The target is a DUF2934 domain-containing protein from Bradyrhizobium.

Target sequence: MDERAKLEHQIELATKAAAYIRDERTASRLRRFADELRQRLFPSTQDRQIKIRARELWEQAGRPAGRDLDFWLQAEREIRGRSDETSD

Starting binder sequence: MSEEEFEKAVKAGRKAFAFFEELVELAEAGKLSPEIGEELMDEAISRLEKVKSPEIARLILNAALSELSPMGKEPLYEKLKEKVKKALAKV

A model of the two together, with the target as the first chain:
């Protein structure tokens, strides 16, 4: 199981467990833990999306040598500029 | 795992986590001694060994490690982190 899948599983588990816990202090700590994992997963997911998009841009430009950073930065602006609130 | 087994494991895990919560509260108040910190962590880990779900046990231990991570590099906190990592390896 890769690192992303482990994080996704822990997020789901922490969220579900927090719903079963009546003690709000404990539930809040588990929800905070899930949120911290989401932030780690989300930047990692964004990094993967950025890498994929950067390769697409590089190929569309004719695969120019030595321009990898430019495409990475453009992809980064596209992915982070969309922000996660555009998700369904 | 059945919904009933999940609920039992979560309830057991919560009881173990309560000792860790006490540890964190004392640390945040600047009142955590090495003796009390080790006792609370050992009790939490001991109770987690009785949790029938490895997934819930790992969840609680990882949550504990996440809370300890920002507490710095003092010998007490490094020892507490090692206790959690050792327990994780056994799950």

All structures and effects on binding here are computed predictions, not measurements.

Problem: Binder E3 forms a salt bridge with target K16 and touches and hydrogen-bonds to Y20. Binder S66 meets target F33 and hydrogen-bonds to E36. E3L/S66N is predicted to impair recognition. True?

Solution: Not true; predicted recognition stays steady, and the starting design remains the baseline. L3 touches target Y20 without either polar bond, N66 keeps serine's contacts, and binder F6 loses target L13. The polar bonds at position 3 may be dispensable, though the mutations could offset each other.

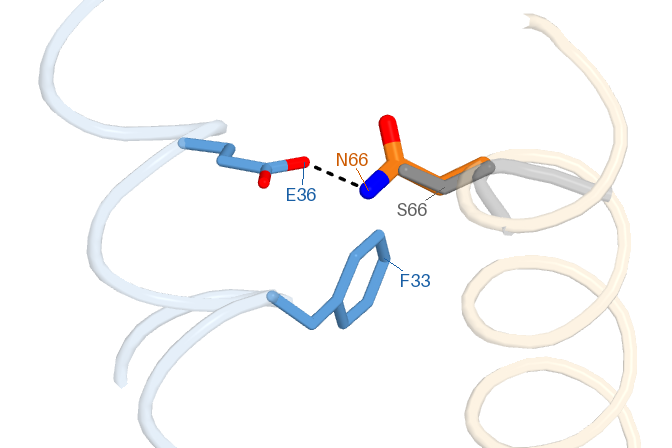
Binder S66N beside target F33 and E36, with the old side chain gray, the new one orange and target residues blue. In every panel, a dashed line is a polar contact in that particular model; the text follows the consensus of the predictions, so the two can differ.

Problem: R14, in the binder's first helix, lies against target I21 and T26. What does R14I do to predicted binding?

Solution: It weakens predicted binding, so the baseline stands. The candidate cannot be placed reliably on the target, leaving its contacts unknown. A short, branched, nonpolar side chain may be poorly suited to this target loop.

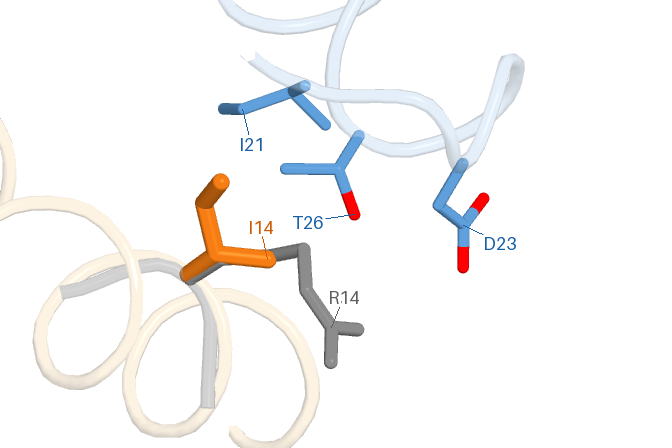
Binder R14I, overlaid on the baseline pose, with target I21, D23 and T26.

Problem: I56, in the binder's third helix, touches target L13. Is I56S expected to make the binder stick better?

Solution: No, it makes predicted binding worse, and I56 stays. No dependable pose emerges, but small, polar serine probably cannot replace isoleucine's hydrophobic contact with the target leucine.

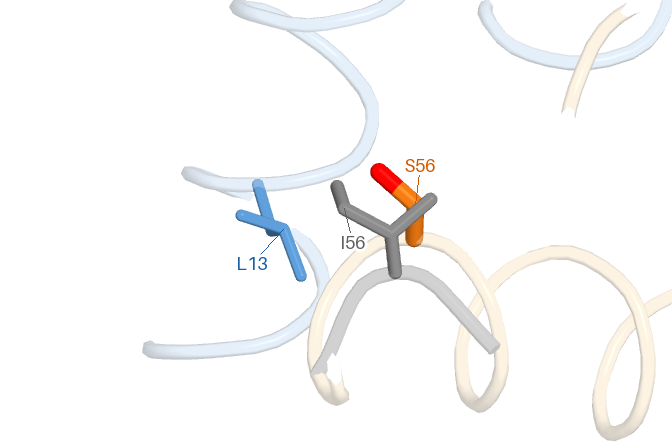
Binder I56S, overlaid on the baseline pose, with target L13.

Problem: Binder R14 still rests against target I21 and T26. Is the R14E candidate predicted to bind worse?

Solution: No, it is predicted to bind better and becomes the baseline. E14 keeps target I21 and hydrogen-bonds to the backbone of D23. Binder V10 also gains target Y20, and binder E55 hydrogen-bonds to target H9. Carboxylates readily accept hydrogen bonds from loop backbones, which may outweigh the repulsion from D23's nearby negative charge.

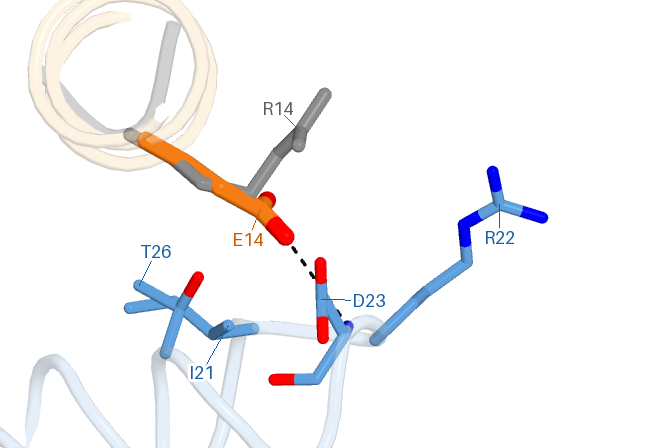
Binder R14E with target I21, R22, D23 and T26.

Problem: In this baseline, binder E3 touches and hydrogen-bonds to target Y20. E3F is predicted to impair recognition. True?

Solution: True, predicted recognition is severely impaired, and E3 stays. The candidate has no trustworthy pose to explain the drop. Leucine lost the same hydrogen bond in an earlier pair of mutations without evident cost, so the bulky ring may be the trouble.

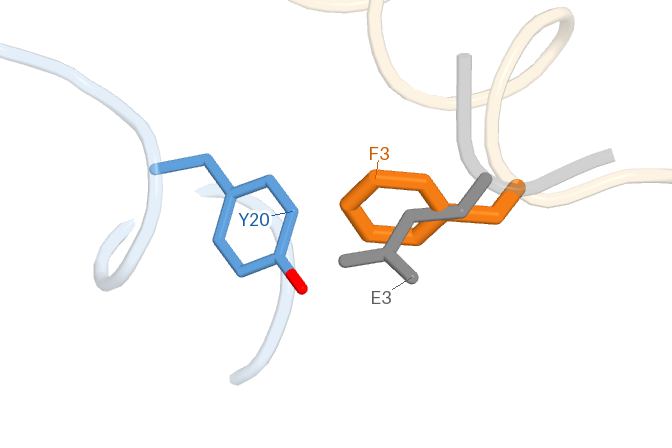
Binder E3F with target Y20.

Problem: Binder E7 leans on target Y20, while binder S66 touches target F33 and hydrogen-bonds to E36. What does E7K/S66N do to predicted binding?

Solution: It strengthens predicted binding, and both mutations join the baseline. K7 and N66 keep the same partners, while binder E3 and V10 lose their packing against target Y20 and binder E55 loses its hydrogen bond to target H9. These contacts do not explain the gain, and neither mutation can be credited alone.

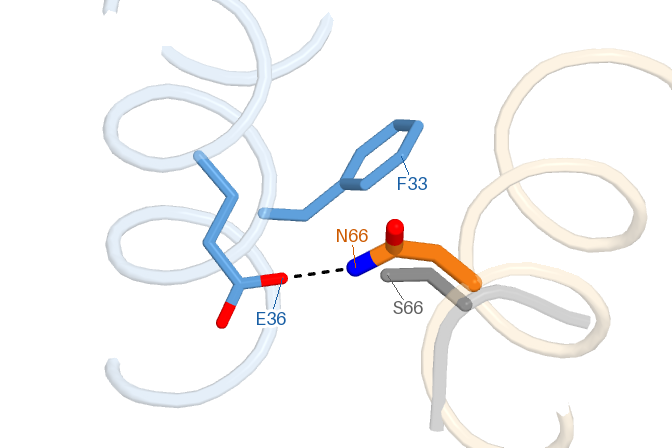
Binder S66N with target F33 and E36.

Problem: E67, in the binder's third helix, forms a salt bridge with target R29. In your view, does E67Y improve the modelled grip on the target?

Solution: No, it makes modelled binding far worse, so E67 stays. Y67 touches target R29 but cannot pair with its charge. Contacts along the first helix also shift, with binder F17 trading target R29 for I21 and L30. The lost salt bridge is the likeliest cause.

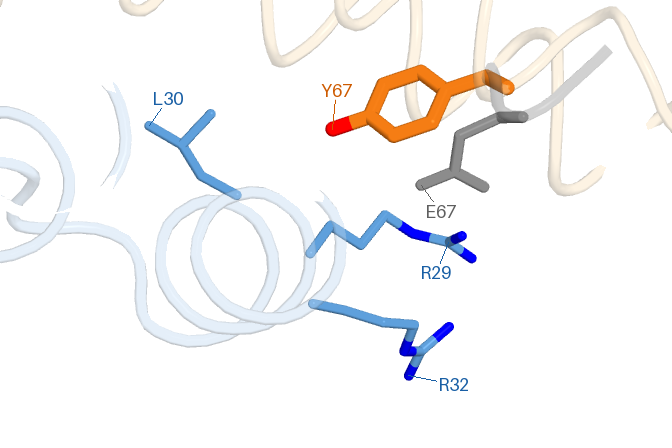
Binder E67Y with target R29, L30 and R32.

Problem: Binder F6 nestles among target L13, K16, A17 and Y20. Binder E14 touches target I21 and T26 and bonds to the D23 backbone. Is F6W/E14M expected to bind worse?

Solution: Yes, predicted binding is worse, and neither mutation is kept. W6 retains only target K16. M14 touches target I21, T26 and L30 but loses the backbone bond. Tryptophan may be too large for its site, and methionine lacks a carboxylate; either or both could be responsible.

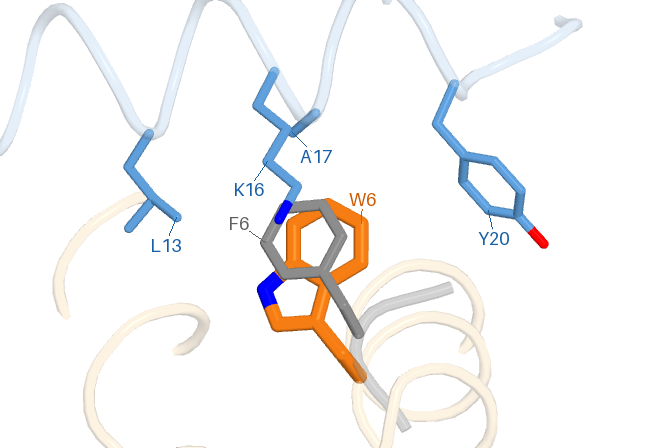
Binder F6W with target L13, K16, A17 and Y20.

Problem: R58, in the binder's third helix, makes no lasting contact with the target. R58P is predicted to impair recognition. True?

Solution: True, predicted recognition falls sharply, and R58 stays. P58 has no lasting target contact either, but binder I56 loses target L13 and binder N62 loses target F33, although the first helix gains some contact. Proline lacks the backbone NH needed for helical hydrogen bonding, so it probably distorts the helix that positions these neighbours.

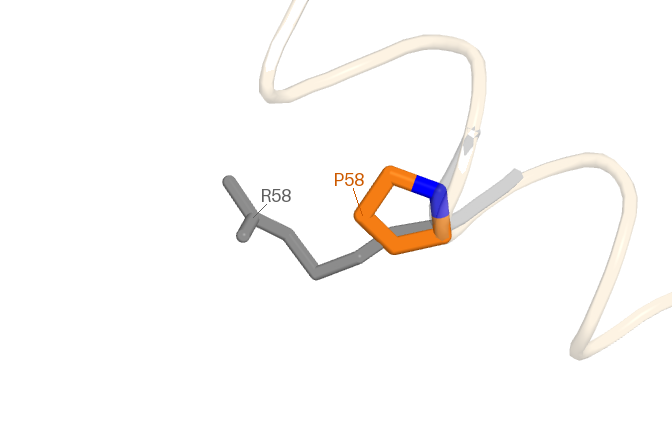
Binder R58P, with no target residue near enough to draw.

Problem: F17, in the binder's first helix, sits against target T26 and R29. What does F17H do to computed binding?

Solution: It weakens computed binding, and the baseline is unchanged. H17 touches the same residues, so the contacts alone give no explanation. Its smaller, more polar ring may cover the nonpolar parts of threonine and arginine less well.

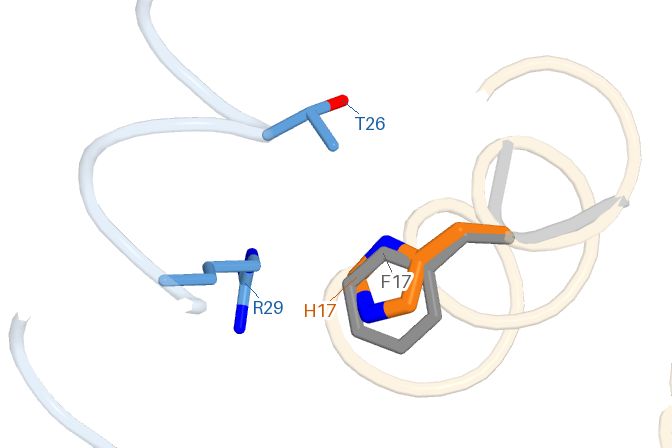
Binder F17H with target T26 and R29.

Problem: Binder E14 touches target I21 and T26 and hydrogen-bonds to the backbone of D23, close to that residue's negative charge. Would you expect E14R to make the binder stick better?

Solution: No, predicted binding gets worse, so E14 is retained. R14 keeps target I21 and T26 and removes the repulsion, but gives up the backbone bond. As in the opposite swap, that bond seems to matter more than avoiding like charges.

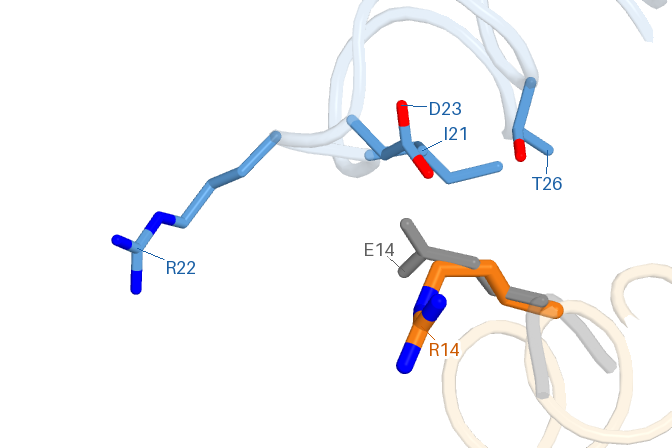
Binder E14R with target I21, R22, D23 and T26.

Problem: I60, in the binder's third helix, only grazes target L30. Is the I60F candidate predicted to bind worse?

Solution: No, it is predicted to bind far better and becomes the baseline. F60 reaches both I21 and L30 on the target, probably filling hydrophobic space that isoleucine leaves open. Among other shifts, binder E14 adds a hydrogen bond to the target R22 backbone and no longer crowds D23's charge, while binder F20 replaces F17 against target R29.

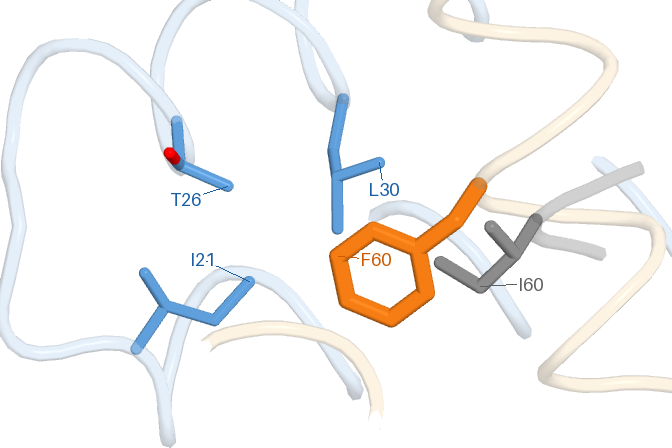
Binder I60F with target I21, T26 and L30.

Problem: Binder E14 now touches target I21 and hydrogen-bonds to the backbones of R22 and D23. E14Q is predicted to impair recognition. True?

Solution: True, predicted recognition is impaired, and E14 stays. Q14 touches target I21 and T26 but makes neither backbone bond, and neighbouring contacts rearrange. Glutamine is nearly the same size as glutamate, which suggests that the loop favors the carboxylate itself.

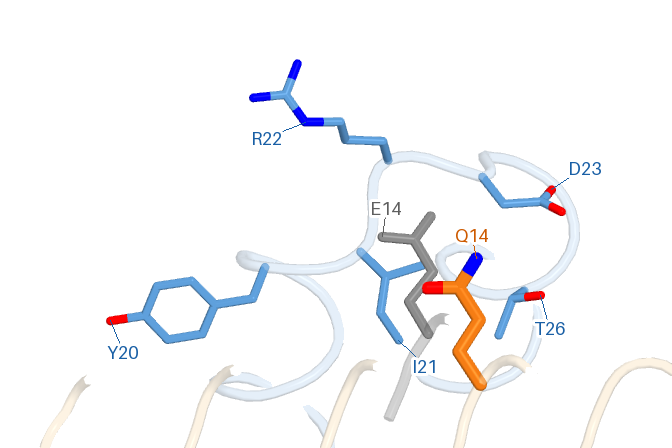
Binder E14Q with target Y20, I21, R22, D23 and T26.

Problem: Binder E3 currently forms a salt bridge with target K16 and a hydrogen bond with Y20. What does E3D do to predicted binding?

Solution: Nothing notable; predicted binding holds steady, and the baseline keeps E3. The shorter D3 has no persistent target contact. These polar bonds probably contribute little, perhaps because water competes for them at the edge of the interface.

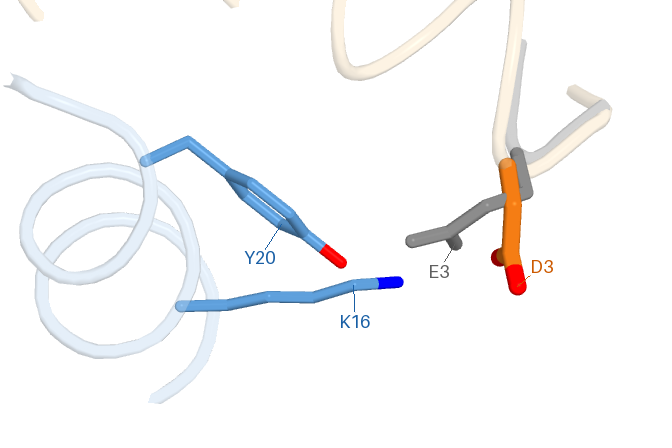
Binder E3D with target K16 and Y20.

Problem: E25, in the binder's first helix, forms a salt bridge with target R25. Is E25L predicted to tighten binding?

Solution: No, predicted binding stays roughly where it was, and E25 remains. L25 lies against target R25, while binder F17 takes over from F20 at target R29. Nonpolar contact with the arginine's long side chain may compensate for the salt bridge, or the bridge may matter little.

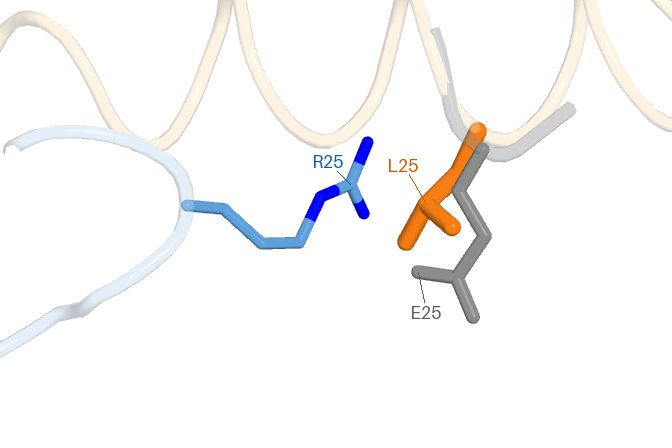
Binder E25L with target R25.

Problem: Binder E21 touches target R25 and R29, forms a salt bridge with R29, and hydrogen-bonds to both the side chain and backbone of T26. Is E21R expected to bind worse?

Solution: Yes, predicted binding is worse, so E21 stays. R21 gains a salt bridge with target D23 but loses the T26 bonds and the R29 bridge, and brings positive charge close to R25. Binder F17, F20 and V24 also lose contacts. The new charge pair apparently cannot replace glutamate's network.

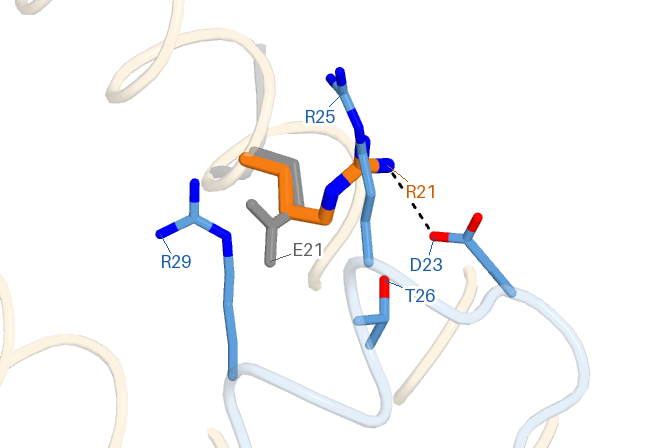
Binder E21R, with the old binder overlaid on the new pose, beside target D23, R25, T26 and R29.

The best design overall carries E7K/R14E/I60F/S66N. It is predicted to bind far better than the start, with a confidently modelled interface.

Final binder sequence: MSEEEFKKAVKAGEKAFAFFEELVELAEAGKLSPEIGEELMDEAISRLEKVKSPEIARLFLNAALNELSPMGKEPLYEKLKEKVKKALAKV

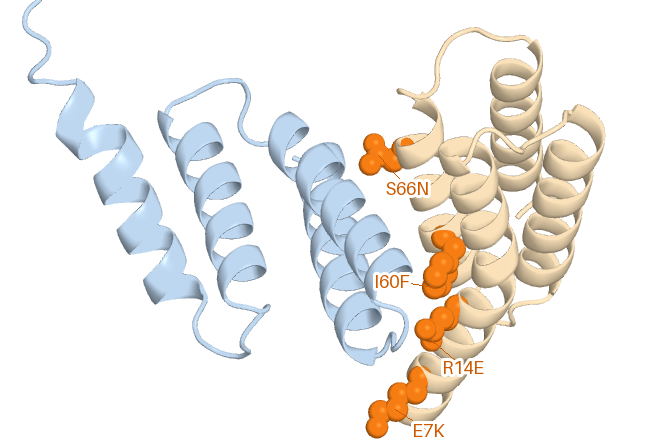
The whole final complex, with the target pale blue, the binder pale orange and side chains that differ from the start as orange spheres.

The predictions favor a hydrophobic face built from the binder's first and third helices. Phenylalanine at 60, against target I21 and L30, gives the largest gain. Binder I56 covers target L13, and binder F17 meets target T26; smaller, more polar replacements fare worse at both. Binder F6, V10 and L59 complete this face, though none is tested alone.

Around it, the predictions favor glutamates: binder E14 for the target's R22 and D23 backbone, E21 for target T26 and R29, and E67 for target R29 and R32. Binder K7 and N66, beside target Y20 and F33 respectively, are supported only as a pair. The salt bridges from binder positions 3 and 25 appear optional.

On the binder, the predictions argue against phenylalanine at 3, proline at 58 within the third helix, and giving up the carboxylates at 14, 21 or 67, even where the nearby target D23 makes arginine look attractive.